User: How does this 66-residue minibinder sit on its target, the Gp6 protein from Bacillaceae?

Target: MEELLTELKSRLRITWDDENKELERIIKRGKSYFLKLTGKAFSFSLDEWETELLLERCRYVYNNAADEFELNFRDELQRLILTVALEKRKENGEQTDTGLAE

Starting design: QRRSADERRLLSEAIADLLVDAVLRVDERGPEAEEAVVREAGAILRRRGEDSAFITLVRFLRERRQ

Co-folded model of the target and the binder:
Amino acid sequence: MEELLTELKSRLRITWDDENKELERIIKRGKSYFLKLTGKAFSFSLDEWETELLLERCRYVYNNAADEFELNFRDELQRLILTVALEKRKENGEQTDTGLAE
Amino acid sequence: QRRSADERRLLSEAIADLLVDAVLRVDERGPEAEEAVVREAGAILRRRGEDSAFITLVRFLRERRQ
């Protein structure tokens, strides 16, 4: 949380602490959004692509533009959905498909 | 107050399964088979009226090559 809060504040150019609880709530709601969207609980490390989507969603929410986030990031969100679905298929397929391994 | 992504489903589960099937076939056959796999999947998606999902597949495969 502190890493994400610091990064979000930097992107919004917020240097004051008065809004920290609101920003933390926005981050937590964003994590819930991606869990519902994909079925995966991401760690949201700062070097991961999905973290960029989380921070952009937070920025849209902070600027009262939440309804525009999905429209502007539709392709990226669909890519995230497919990435998780592919991961799940590989995990299930590898459990049941031993194949003719040589 | 605002609708969540779950309420406005960006990609249905059935279509996601079809796209994942296509991606796995490219992985199995190799990159030279991508055009044929895309054509096969495109025919299925077009019959189902899923033109936007076809665009999604093409974009997903392109980004994986990069």
């Amino acid at each position: 949380m502190e890493e994400l809060l610091t990064e979000l504040k930097s992107r919004l150019r917020i240097t004051w602490d008065d809004e920290n609880k609101e920003l933390e709530r926005i981050i937590k709601r964003g994590k819930s959004y991606f869990l519902k969207l994909t079925g995966k609980a991401f760690s949201f490390s700062l070097d991961e692509w999905e973290t960029e989507l989380l921070l952009e969603r937070c920025r849209y929410v902070y600027n009262n533009a939440a309804d525009e986030f999905e429209l502007n990031f539709r392709d990226e969100l669909q890519r995230l959905i497919l990435t998780v679905a592919l991961e799940k298929r590989k995990e299930n397929g590898e459990q049941t498909d031993t194949g003719l391994a040589e | 107050q605002r609708r969540s992504a779950d309420e406005r489903r960006l990609l249905s589960e059935a279509i996601a399964d079809l796209l994942v099937d296509a991606v796995l076939r490219v992985d199995e056959r190799g990159p030279e088979a991508e055009e044929a796999v895309v054509r096969e999947a495109g025919a299925i998606l077009r019959r189902r009226g899923e033109d936007s999902a076809f665009i999604t597949l093409v974009r997903f495969l392109r980004e994986r090559r990069q």

Expert: It lies along the target's helical stretch from E70 to K90. Binder L10 and L11 reach L77, I81 and L82, while L19, V20, V23, L24 and F60 cover L82 to L86. Salt bridges join binder D17 and D21 to target R89, R59 to D75, and E63 to R79. All structures and outcomes here are computed, not measured.

User: Binder A16 grazes target L82, D21 pairs with R89, and E63 with R79. Is A16Y+D21S+E63L predicted to help or hurt?

Expert: It hurts badly, leaving no reliable pose. Lost salt bridges or tyrosine's bulk could be responsible.

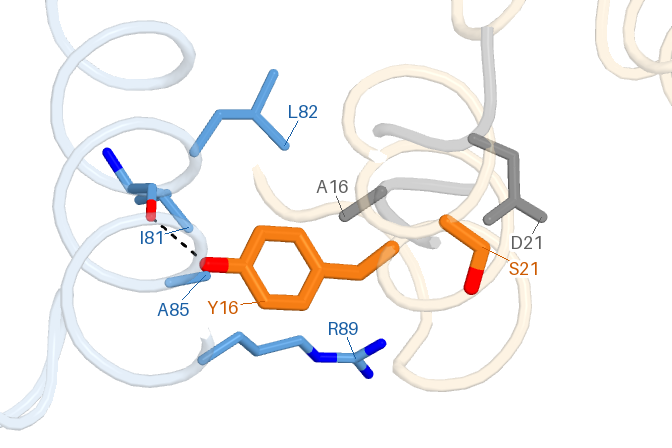
A16Y and D21S near target L82 and R89, with old side chains gray, new ones orange and target residues blue. In every panel, a dashed line is a polar contact in that particular model; the text follows the consensus of the predictions, so the two can differ.

User: Binder L24 touches target L86, R89 and K90, while R59 pairs with D75 and E63 with R79. Estimate how L24F+R59E+E63L affects binding.

Expert: It likely impairs it severely, and the variant cannot be placed confidently. R59E may set one acid against another.

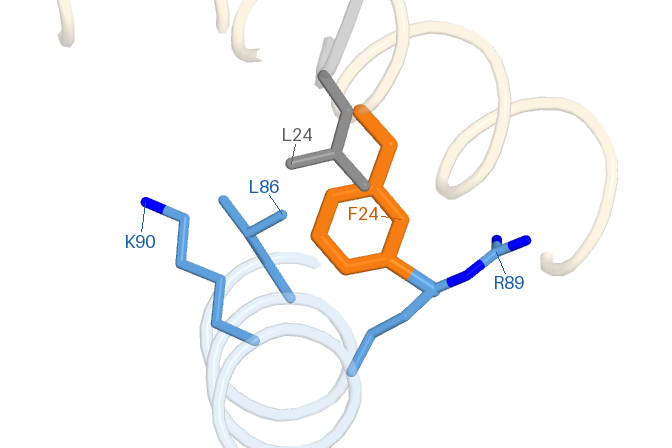
L24F near target L86, R89 and K90.

User: Binder L10 touches target E70, R74 and L77, L19 meets L82, and F60 covers R79 and L82. Does L10P+L19I+F60K compromise predicted binding?

Expert: Yes, heavily, and no dependable pose emerges. Proline may disrupt the first helix, and lysine may repel R79.

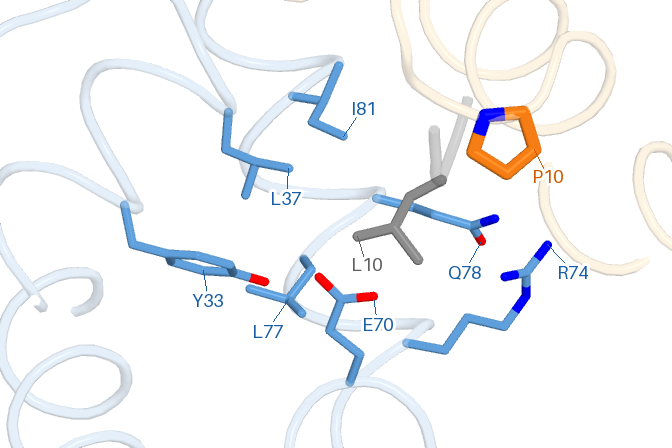
L10P, laid onto the earlier pose, near target R74, L77 and Q78.

User: Binder R2 has no steady contact, while L24 and F60 flank target L86. Should R2F+L24A+F60H help or hurt?

Expert: It is predicted to hurt greatly, with the placement uncertain. Giving up two hydrophobic side chains together may cost too much.

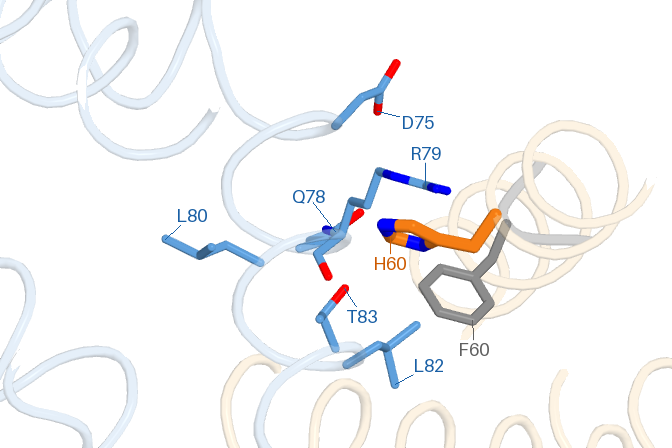
F60H, laid onto the earlier pose, near target R79 and L82.

User: Binder D6 has no steady partner, L10 lies against target L77, and F60 against R79 and L82. What is the estimate for D6A+L10F+F60V?

Expert: Binding is likely much weaker. Without a trustworthy pose, contacts cannot say why.

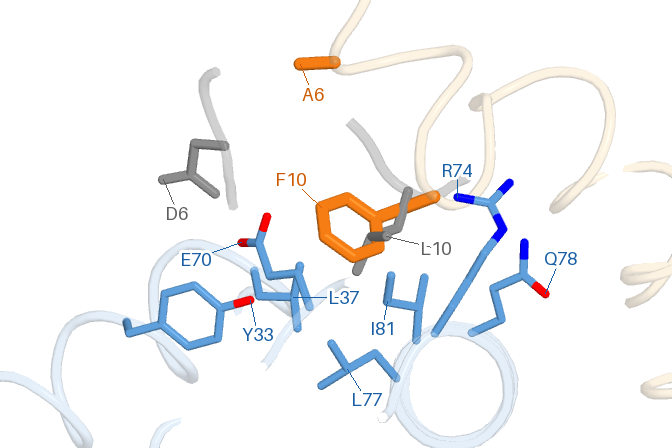
L10F and D6A near target L37, L77 and I81.

User: Binder D6 is free, R8 brushes target E70, and E63 pairs with R79. Does D6M+R8Y+E63A compromise predicted binding?

Expert: No, it roughly matches the start, which remains the current lead. M6 and Y8 find no steady partners, A63 only skims R79, and F60 gains target T83. The E63 salt bridge appears dispensable.

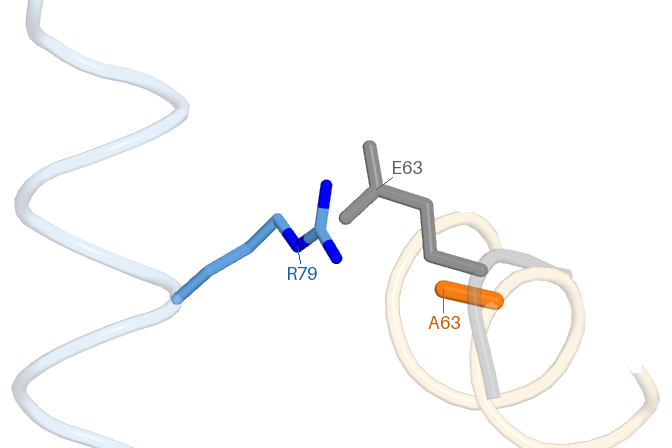
E63A beside target R79.

User: Binder E7 has no steady contact, L10 touches target E70, R74 and L77, and A16 grazes L82. Does E7A+L10F+A16L help or hurt in the model?

Expert: It helps, and all three mutations enter the current lead. The pose shifts: A7 meets I81, F10 extends to L37 and I81, and L16 covers I81, L82 and A85. Fuller burial of this nonpolar patch probably explains the gain. L10F also appeared in a poor variant, so its partners matter.

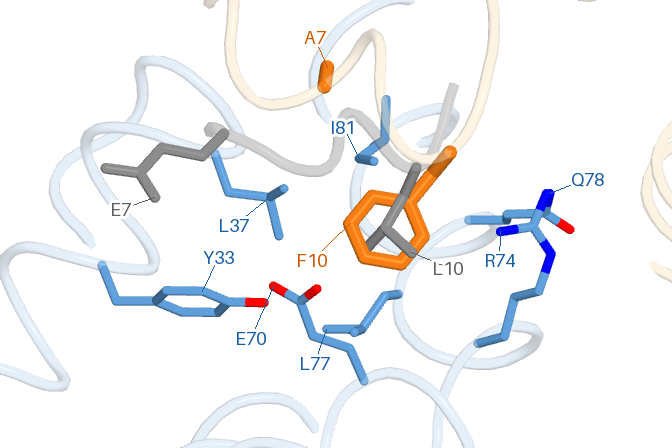
L10F and E7A near target L37, L77 and I81.

User: Binder R3 now sits against target K88, L11 touches Q78, and E13 has no steady contact. Estimate the effect of R3Y+L11F+E13D.

Expert: It likely improves binding greatly, and this variant becomes the current lead. Y3 rests on A85 and hydrogen-bonds to R89, F11 adds I81, and D13 stays free. Relieved charge repulsion and aromatic packing may both contribute, despite F10 losing its backbone hydrogen bonds.

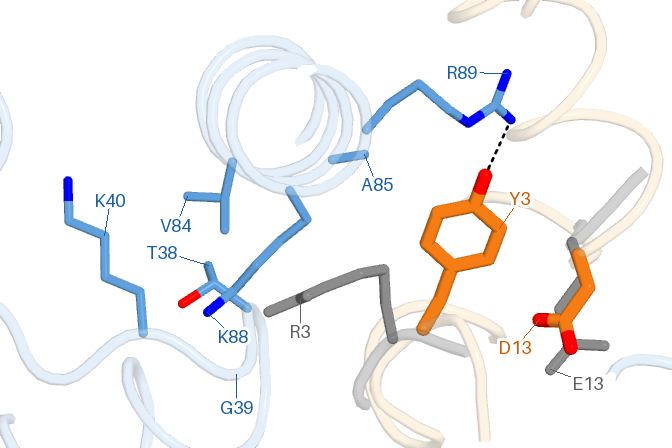
R3Y and E13D with target A85, K88 and R89.

User: Binder D6 touches target K36 and L37, F10 spans L37 and E70 to I81, and L24 meets L86, R89 and K90. Does D6E+F10I+L24A compromise predicted binding?

Expert: Yes, severely. E6 adds Y33, but I10 loses L37 and R74, A24 keeps only R89, and Y3 and A7 lose their hold. Isoleucine probably cannot fill the ring's space.

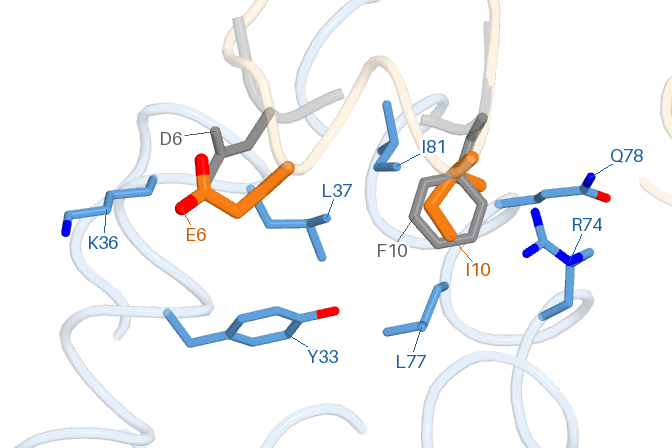
F10I and D6E near target Y33, L37 and R74.

User: Binder S4 hydrogen-bonds to target K36's backbone, F10 covers L77 and its neighbors, and D17 pairs with R89. Is S4G+F10R+D17E expected to help or hurt?

Expert: It hurts considerably. R10 forms a salt bridge with E70 but leaves R74, L77 and Q78, while G4 and E17 make only glancing contact. The new charge pair seems unable to repay these losses.

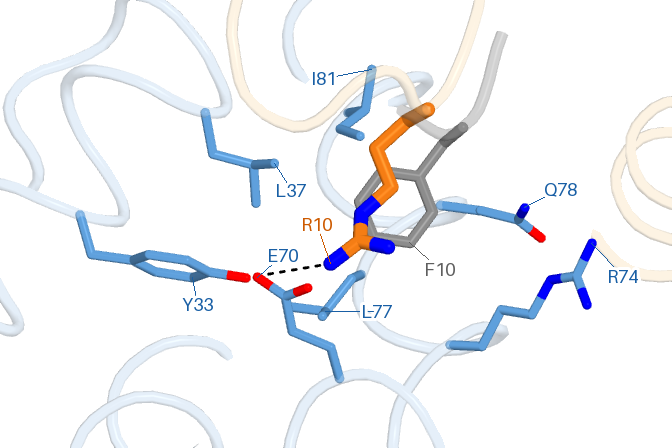
F10R near target E70, L77 and I81.

User: Binder S4 bonds to target K36, L24 touches L86, R89 and K90, and F60 covers R79, L82, T83 and L86. Estimate binding with S4P+L24E+F60V.

Expert: It likely holds about level, so the current lead stays. P4 nestles against L37 and T38, E24 pairs with R89, and V60 keeps only L82. The new contacts may offset those lost.

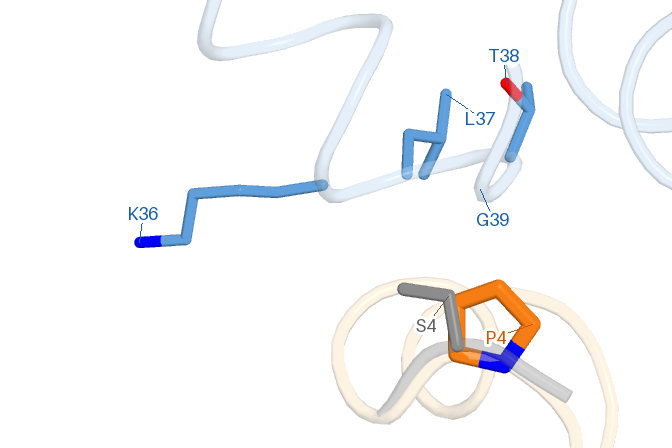
S4P beside target K36, L37 and T38.

User: With binder S4 and D6 both at target K36, and L24 at L86, R89 and K90, does S4P+D6A+L24E compromise predicted binding?

Expert: No, it about matches the current lead, which is retained. P4 and E24 behave as before, and A6 keeps L37. The K36 contacts look optional.

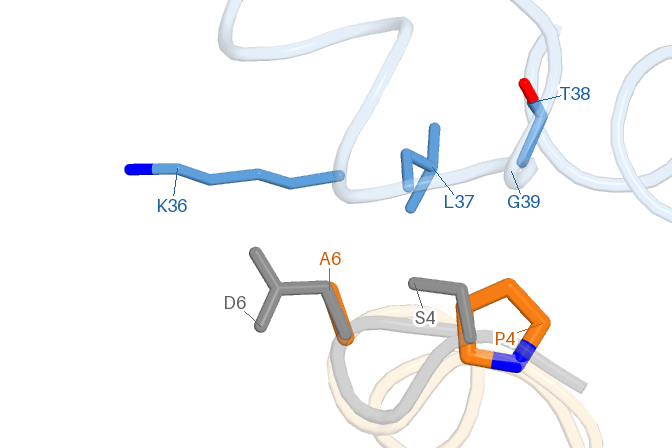
S4P and D6A beside target K36, L37 and T38.

User: Binder Y3 bonds to target R89, R9 pairs with E70, and V20 touches A85, L86 and R89. Would Y3W+R9P+V20F help or hurt?

Expert: It is predicted to hurt sharply, with no convincing pose. Proline could break the helix, or the larger rings could crowd A85.

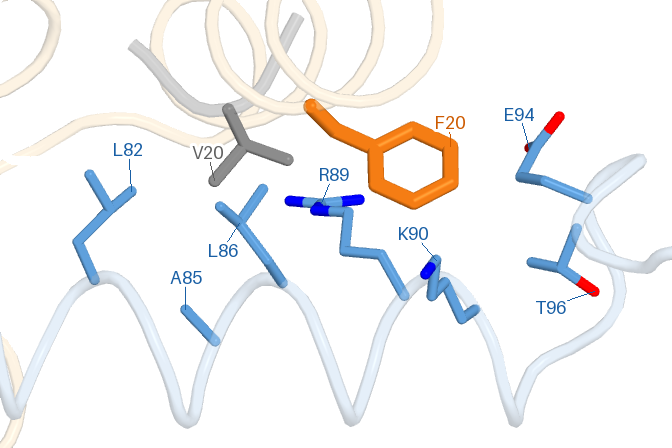
V20F near target A85, L86 and R89.

User: Binder F10 spans target L37 to I81, L16 covers I81, L82 and A85, and D27 pairs with K90. Your estimate for F10V+L16F+D27S?

Expert: It likely impairs binding greatly, and the placement is unresolved. Valine may underfill its site while phenylalanine overfills another.

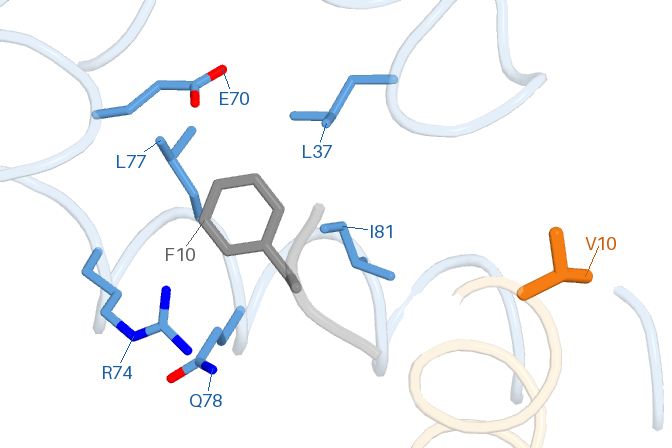
F10V, laid onto the earlier pose, near target L37, L77 and I81.

User: Binder F11 touches target Q78 and I81, V20 meets A85, L86 and R89, and S52 hydrogen-bonds to Q78. Does F11M+V20Y+S52G compromise predicted binding?

Expert: Yes, by a wide margin. M11 loses I81 and G52 loses the hydrogen bond. Y20 adds L82, but L16 leaves L82 and A85, and Y3's bond to R89 breaks, suggesting that the ring displaces its neighbors.

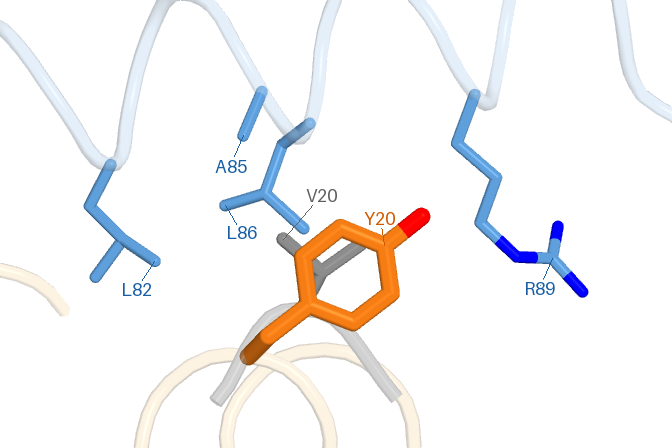
V20Y near target L82, A85 and L86.

User: Binder F10 reaches target L37 and E70, D17 pairs with R89, and F60 covers R79 to L86. Does F10L+D17G+F60L help or hurt in the model?

Expert: It hurts substantially. L10 loses L37 and E70, G17 loses its salt bridge, and L60 keeps only L82. Since this lead tolerates a variant containing F60V, suspicion falls more on the other two mutations.

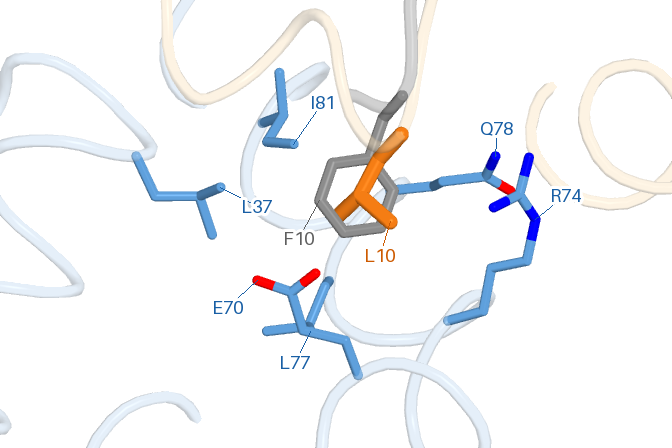
F10L near target L37, E70 and L77.

User: Which design is best overall, and what does this target want?

Expert: The best carries R3Y+E7A+L10F+L11F+E13D+A16L, with a confidently modelled interface and far better predicted binding than the start.

Final design: QRYSADARRFFSDAILDLLVDAVLRVDERGPEAEEAVVREAGAILRRRGEDSAFITLVRFLRERRQ

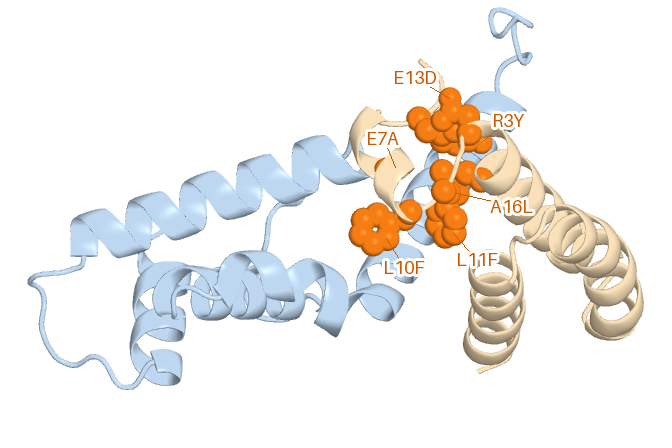
The final complex, with the target pale blue, the binder pale orange and changed side chains as orange spheres.

The predictions favor hydrophobic coverage of target L37, L77, I81, L82, A85 and L86: phenylalanine at binder positions 10 and 11, alanine at 7, leucine at 16 and compact valine at 20. Target R89 suits tyrosine at binder position 3 and aspartates at 17 and 21, while Q78 suits small hydroxyl side chains at 52 and 56. Binder positions 4, 6, 24, 60 and 63 tolerate some changes.

They disfavor replacing F10, aromatic rings at 16 or 20, proline within the first helix, and like charges facing each other. Mutations always come in groups here, so each single-position preference remains an inference.